# Reading an antibody interface on a SnoaL-like protein

The surface our binder covers has a helix bearing a glutamate and a threonine, a neighbouring patch of leucine, methionine and tyrosine side chains, and loops around the rim. It belongs to a SnoaL-like domain-containing protein from an unclassified Phenylobacterium. The binder is an antibody Fv, with a heavy chain (HC) and a light chain (LC). All the structures and binding effects here are computed, and none is measured.

Target sequence: MSTATLQVPSAQAAMKAAFDRYHVGWETRDAARIASLHSIDSVFLLHDGSPAVVGRENIRRHVEGLFETYPGLAFEPAHRTLFGDGRWVFDYTMVLGSADKKARVKMVDVVDVNAAGEVTRKEVFLDPAEAQAALAGAGLA

Starting design: VH: QVQLQQSGAELARPGASVKLSCKASGYTSTFDSVQWLKQRPGQGLEWIGAIYSFFSTTKFTQKFKDKATLTADKSSTTAYMQLSSLASEDSAVYYCARYDPGLSSIAYWGQGTTLTVSS VL: QAVVTQESALTTSPGETVTLTCRSSTGAVTEDHRANWVQEKPDHLFTGLIGGTSNRTPGVPARFSGSLIGDKAALIITGAQTEDEAIYFCALRYELIWVFGGGTKLTVL

In silico complex, binder last:
């Protein structure tokens, strides 16, 4: 009989798996996939003065709107992601604009994940002055 | 169900500025952007620009880039357009409209605000 | 700057099918242009009918449909009614910039 030991992933390894699974939809611009990985009462909050987007269906509509409105929207990871127990912190650069003029906005996400691997809360942080300058330089502000 | 209520008619002198408003009512605040358009008598519609809920980004037709400033007050569901350095060619009816990204449509329109610039 | 071109006027009769077209100066109209059709009725009453080439706004009658036909966007009114007499504008999106056509005046006699 085999004596192989079952390995239970560390909290960090489980969180990295959830992170990787979640970001496939963002890389492929698949709003339905992204929303399916949010809990039913999930909260998305952009810290630019916008109200929170509450609920999986509302998040799906919001993300669909982002992709429909900004087909060139892209995200460049900074490779400094922290994986905790029930949470990740992800820093990256959002790229927005046309091929001729692009805005690059540095961002940090703090994301809560439940035991089922669903995002329950995603907060997106940025420096407003740097964001304003980048957007203005690309003709978006 | 969706209603956009624009501010009343404006009379202005050349060189002045005016601020037009567009208030959303009778609906939830799920719309992503407010579009602004100009229609002069006997002419078609000109798209001026838009303000988007995502990072309050704006975009303008080049003609209006230095003429119009778009802002929004999300707490009151009101968008604003300021027109500066007014001239006779700015006399027109100005519309706000709501873009629905789920339909890819400029679907819901305000009633228009008439601006008259008299010398 | 792109130019969007529409028929200046069309005449039809109640019950007939009429097609309005929308051409881009930059080439073929594609789904990326998000073709919109907007109706202006008397007293400057504007209603968005169609967006994203074919998406009907809730409440718009089913006789209005949109599609791409050849290199153009098209608004098709199947079984025109007298209340459809209006001006119809096409709008196309170029990288967040919207360009409107001159409008088609539809007369229903």
């Amino acid at each position: 009989m085999s004596t192989a030991t079952l390995q239970v992933p560390s909290a960090q390894a489980a969180m990295k798996a959830a992170f990787d699974r979640y970001h496939v939809g963002w890389e492929t611009r698949d709003a339905a996939r992204i929303a399916s990985l949010h809990s039913i009462d999930s909260v998305f909050l952009l810290h630019d003065g916008s109200p929170a987007v509450v609920g999986r269906e509302n998040i799906r509509r919001h993300v669909e709107g982002l992709f429909e409105t900004y087909p060139g929207l892209a995200f460049e990871p900074a490779h400094r992601t922290l994986f905790g127990d029930g949470r990740w912190v992800f820093d990256y650069t959002m790229v927005l604009g046309s091929a001729d003029k692009k805005a690059r906005v540095k961002m940090v996400d703090v994301v809560d994940v439940n035991a089922a691997g669903e995002v329950t809360r995603k907060e997106v942080f940025l420096d407003p002055a740097e964001a304003q300058a980048a957007l203005a330089g690309a003709g978006l502000a | 169900q969706v209603q956009l209520q624009q501010s009343g008619a404006e009379l202005a002198r050349p060189g002045a500025s005016v601020k037009l408003s567009c208030k959303a009512s009778g609906y939830t605040s799920t719309f992503d952007s407010v579009q602004w358009l100009k229609q002069r008598p006997g002419q078609g519609l000109e798209w001026i620009g838009a303000i988007y809920s995502f990072f309050s980004t704006t975009k303008f037709t080049q003609k209006f880039k230095d003429k119009a400033t778009l802002t929004a007050d999300k707490s009151s569901t009101t968008a604003y357009m300021q027109l500066s350095s007014l001239a006779s060619e700015d006399s027109a009816v100005y519309y706000c409209a709501r873009y629905d990204p789920g339909l890819s449509s400029i679907a819901y329109w305000g009633q228009g605000t008439t601006l008259t610039v008299s010398s | 700057q792109a130019v969007v071109t529409q028929e200046s006027a069309l005449t039809t009769s109640p019950g007939e099918t009429v097609t309005l077209t929308c051409r881009s100066s930059t080439g073929a109209v594609t789904e990326d242009h998000r073709a919109n059709w907007v109706q202006e009725k008397p007293d400057h009453l504007f209603t968005g009918l169609i967006g994203g080439t074919s998406n009907r706004t809730p409440g718009v009658p089913a006789r209005f449909s949109g599609s791409l036909i050849g290199d153009k966007a098209a608004l098709i009114i199947t079984g025109a009614q007298t209340e459809d007499e209006a001006i119809y504008f096409c709008a196309l999106r170029y990288e967040l910039i919207w360009v409107f056509g001159g409008g088609t005046k539809l007369t229903v006699l």

Numbering runs sequentially along each chain, with no antibody scheme applied. Binder residues carry HC or LC, and unprefixed residues are the target's. We compare each variant with the parent, meaning the best design so far.

## The E68 helix and the hydrophobic patch

We begin with HC D32->N in CDR-H1 and HC Y99->F in CDR-H3, and predicted affinity rises. The aspartate has no steady contact, whereas the asparagine hydrogen-bonds to T69. The phenylalanine still packs against E68 but lacks the tyrosine's hydrogen bond to it, and LC R34 loses its bond to the E68 backbone. Removing a negative charge near a glutamate may help, though this variant cannot separate the edits. Both go into the new parent.

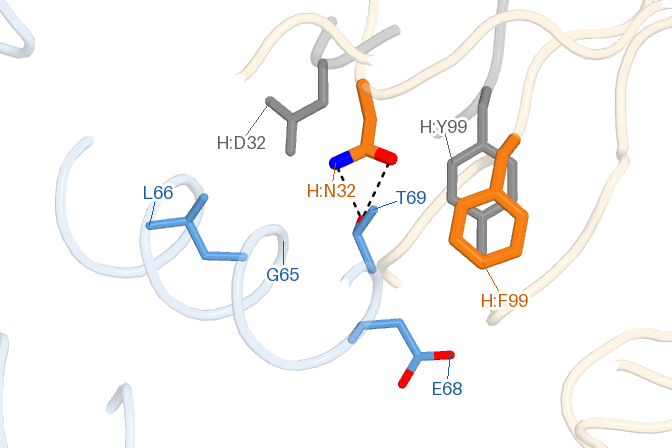
HC D32->N and HC Y99->F beside G65, L66, E68 and T69, with old side chains in gray, new ones in orange and target residues in blue. Here and below, any dashes link polar atoms that lie close in one sampled model; the description keeps to bonds found in a majority of the models.

With HC F54->V in CDR-H2, the modelled interaction gets weaker. The phenylalanine lies against L46, L66, Y70 and M94. Valine keeps L66 and Y70 and adds a backbone hydrogen bond to Y70, but no longer reaches L46 or M94. The patch seems to need a side chain large enough to span it.

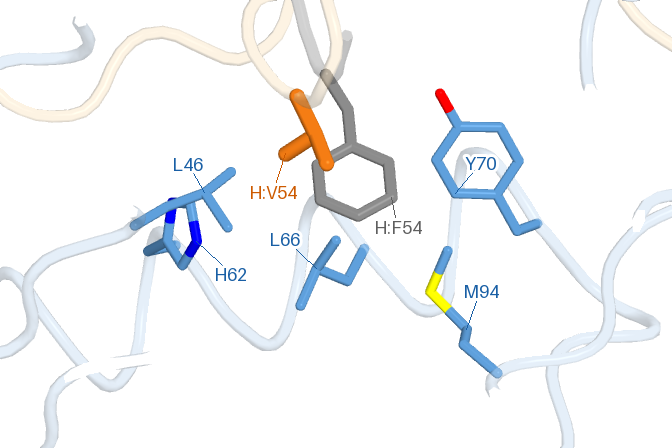
HC F54->V with L46, L66, Y70 and M94.

Next come LC R34->H in CDR-L1 and LC E95->T in CDR-L3, and predicted affinity falls sharply. In the parent, the arginine packs on E68 and forms a salt bridge with it, while the glutamate rests against S98. The variant cannot be placed on the target with confidence. Histidine is shorter and mostly uncharged, so losing the salt bridge is a plausible cause, but either edit could be responsible.

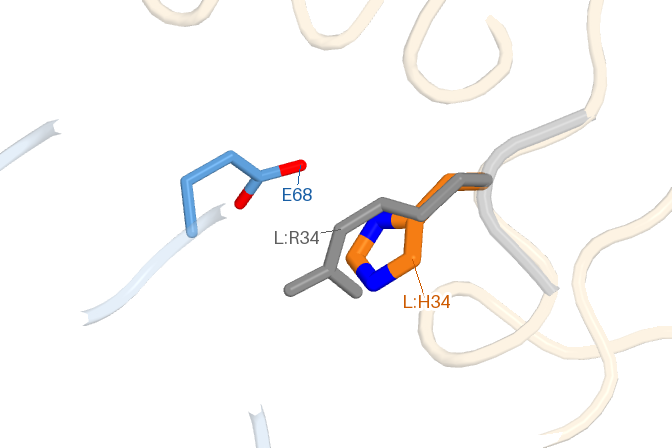
LC R34->H near E68, drawn in the parent's pose.

HC N32->V leaves predicted affinity about where it was. Valine gives up the hydrogen bond to T69 and finds no steady contact in its place. That bond therefore looks dispensable, at least with valine here. The parent keeps its asparagine.

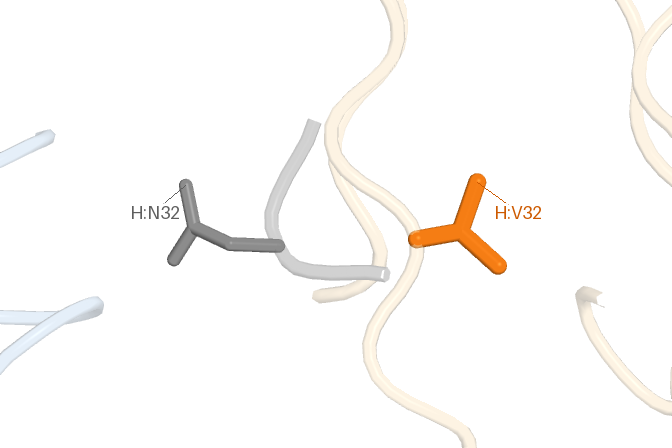
HC N32->V, with no target residue close enough to draw.

For HC T57->S in CDR-H2, predicted affinity is lower. Both side chains hydrogen-bond to Y70, but only threonine also packs against L135 and L140. A new contact between HC T30 and V53 does not make up the difference. The threonine's methyl group probably matters because it lets one small residue serve both polar and nonpolar neighbours.

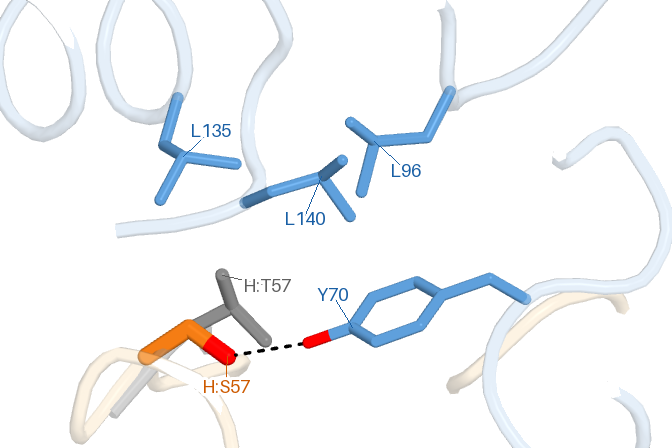
HC T57->S among Y70, L96, L135 and L140.

When we make HC P101->R in CDR-H3, predicted affinity decreases. Proline sits against G65 and E68, while arginine keeps only G65 and forms no salt bridge with the glutamate. The binder also shifts: HC F54 trades M94 for H62, HC F55 leaves L135, and HC F99 leaves E68, although HC T57 gains packing on Y70. The compact, rigid proline may seat the loop against the helix in a way that a long, flexible side chain cannot.

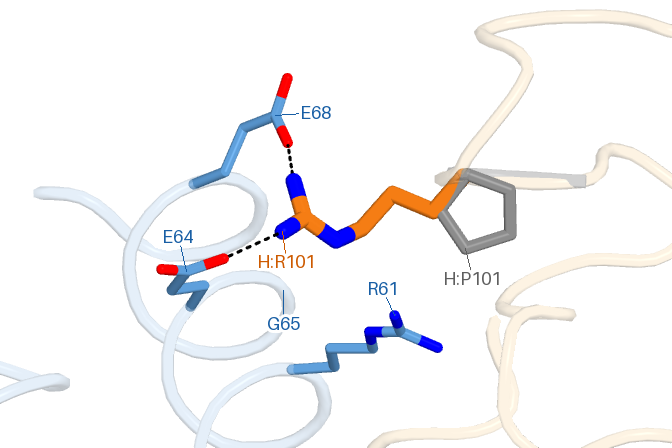
HC P101->R beside R61, E64, G65 and E68.

## The D48 loop and the periphery

With HC F55->I in CDR-H2, the modelled interaction gets stronger. The phenylalanine touches L46, M94, M107, L126 and L135. Isoleucine keeps L135 and makes a backbone hydrogen bond to D48, while the framework residue HC K74 gains a bond to the D48 backbone. Perhaps the smaller side chain lets this part of the binder settle against the target's loop, which would be worth more than the lost packing. We carry the isoleucine forward.

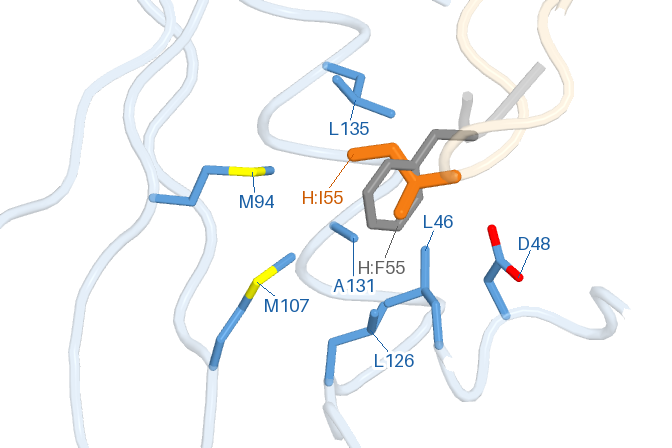
HC F55->I with L46, D48, M94, M107, L126 and L135.

Predicted affinity increases with HC Y27->F in CDR-H1. Neither residue makes a steady contact with the target, so the contacts do not explain the result. An effect on the loop's own shape is possible, but that is conjecture. This edit joins the parent.

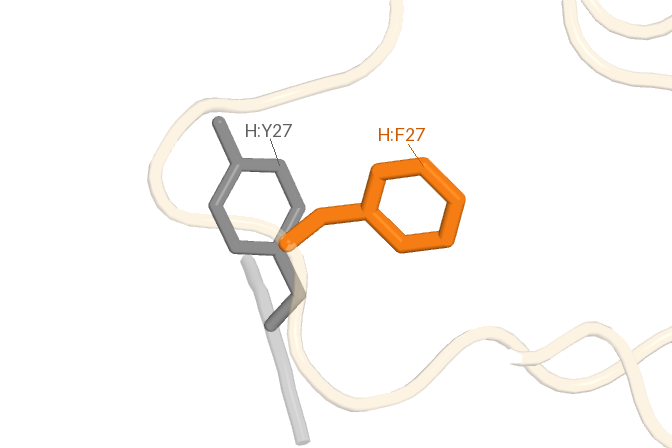
HC Y27->F, with no target residue near enough to be shown.

Pairing HC T30->S in CDR-H1 with LC E31->D in CDR-L1 makes little difference to predicted affinity. HC position 30 only grazes P51 with either side chain, and LC position 31 has no steady partner before or after. These are conservative edits at the margin of the interface, and neither is kept.

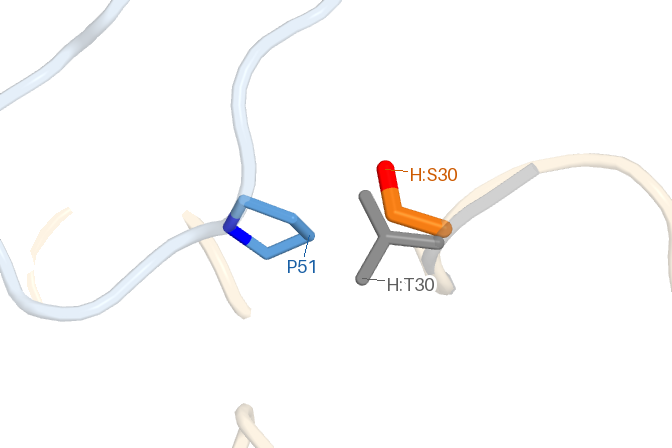
HC T30->S next to P51.

## Side chains and backbone around E68, L140 and Y70

HC F99->Y restores the starting tyrosine, and predicted affinity holds steady. The hydroxyl bonds to E68 again and the ring still packs there. LC R34 regains its bond to the E68 backbone but loses its packing on that residue, and HC N32 loses a bond to the G65 backbone. Either ring seems to serve, so the phenylalanine stays. This also suggests that HC D32->N supplied the first variant's gain, although the parent has changed since then.

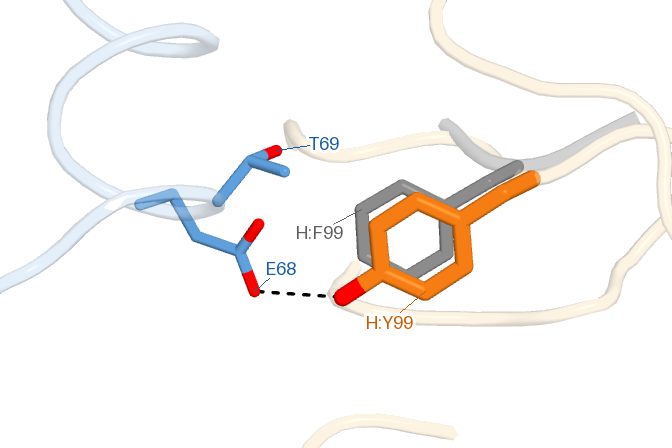
HC F99->Y beside E68 and T69.

With HC T58->P in CDR-H2, the modelled interaction gets much weaker. The parent's threonine makes a backbone-to-backbone hydrogen bond with L140, and the proline variant has no reliable bound arrangement. Proline lacks an amide hydrogen and restricts the backbone's angles, so it may well disrupt that pairing or the shape of the loop.

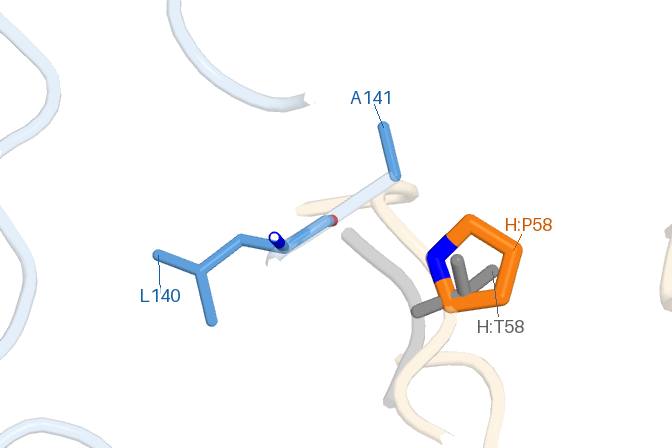
HC T58->P near L140 and A141, drawn in the parent's pose.

Predicted affinity is far lower for HC F54->K. The ring that covers L46, L66, Y70 and M94 gives way to a charged chain, and no convincing complex emerges. Burying a charge among these residues is likely to be costly. Taken with the valine variant, this suggests that the position needs both bulk and hydrophobicity.

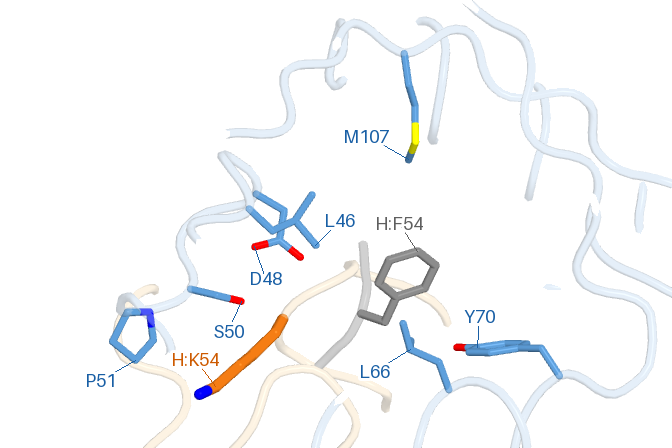
HC F54->K with L46, D48, L66, Y70 and M107, drawn in the parent's pose.

## Around T69 and S50

After HC N32->T, predicted affinity falls. In this parent, the asparagine hydrogen-bonds to T69 and the G65 backbone. Threonine makes no steady contact, while the neighbouring HC F31 comes to rest on H62, G65 and L66. It is tempting to blame the missing bonds, but valine also made no contact and was tolerated in an earlier parent. The contacts alone do not account for the difference.

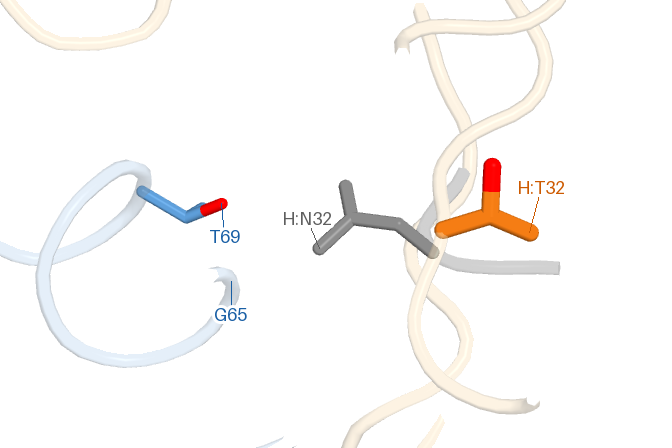
HC N32->T beside G65 and T69.

Combining HC N32->Y with HC Y52->L in CDR-H2, we find that predicted affinity decreases greatly. The new tyrosine has no steady partner, and the leucine lies against Q132, whereas HC Y52 packs on T69. The whole binder moves: HC K59 loses its bond to the G139 backbone, LC R34 stops packing on E68, and HC F31 picks up H62 and L66. Giving up both positions' hold on T69 may unseat the binder, but we cannot assign the loss to one edit.

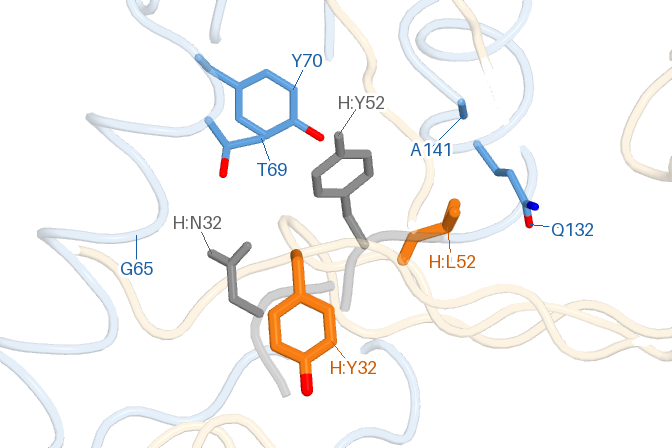
HC N32->Y and HC Y52->L with G65, T69, Y70 and Q132.

HC S56->Y in CDR-H2 makes the modelled interaction weaker. Serine only brushes D48, while tyrosine packs against S50. The added contact does not explain the decline, though a large ring may fit awkwardly in this turn. The parent keeps its serine.

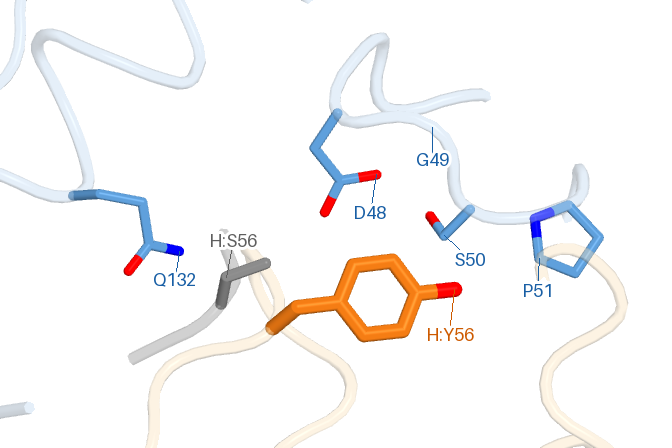
HC S56->Y along D48, G49, S50 and P51.

## What this surface wants

The best design overall carries HC Y27->F, HC D32->N, HC F55->I and HC Y99->F. Its predicted affinity is far higher than that of the start, and its interface is modelled with confidence.

Final design: VH: QVQLQQSGAELARPGASVKLSCKASGFTSTFNSVQWLKQRPGQGLEWIGAIYSFISTTKFTQKFKDKATLTADKSSTTAYMQLSSLASEDSAVYYCARFDPGLSSIAYWGQGTTLTVSS VL: QAVVTQESALTTSPGETVTLTCRSSTGAVTEDHRANWVQEKPDHLFTGLIGGTSNRTPGVPARFSGSLIGDKAALIITGAQTEDEAIYFCALRYELIWVFGGGTKLTVL

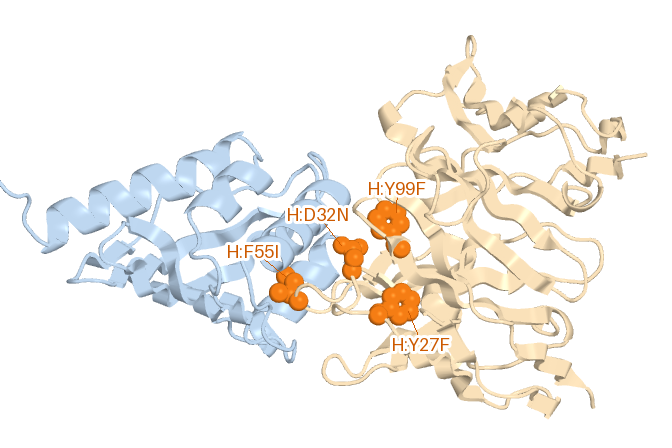
The final complex, with the target in pale blue, the binder in pale orange and the side chains that differ from the start as orange spheres.

The predictions favor a large hydrophobic ring at HC 54 to span L46, L66, Y70 and M94. Next to it, they prefer isoleucine to phenylalanine at HC 55, which in the final model touches L126 and L135 and bonds to D48 through its backbone. HC T57 supplies a hydroxyl for Y70 and a methyl for packing, and HC 58 needs a backbone able to pair with L140. HC K59 and HC K74 hold the rim at G139 and D48, though neither is tested by an edit.

On the helix, the favored design surrounds E68 with salt bridges from LC R34 and LC R93, a hydrogen bond from HC S104, the compact HC P101, and either phenylalanine or tyrosine at HC 99. HC Y52 and LC L96 rest on T69. Asparagine suits HC 32, where valine is also tolerated, and phenylalanine is preferred at HC 27 for reasons the contacts do not reveal.

The predictions argue against a small or charged residue at HC 54, proline at HC 58, serine at HC 57, threonine at HC 32, tyrosine at HC 56 and arginine at HC 101. They also advise caution in replacing LC R34 or HC Y52, although each is changed only alongside another edit.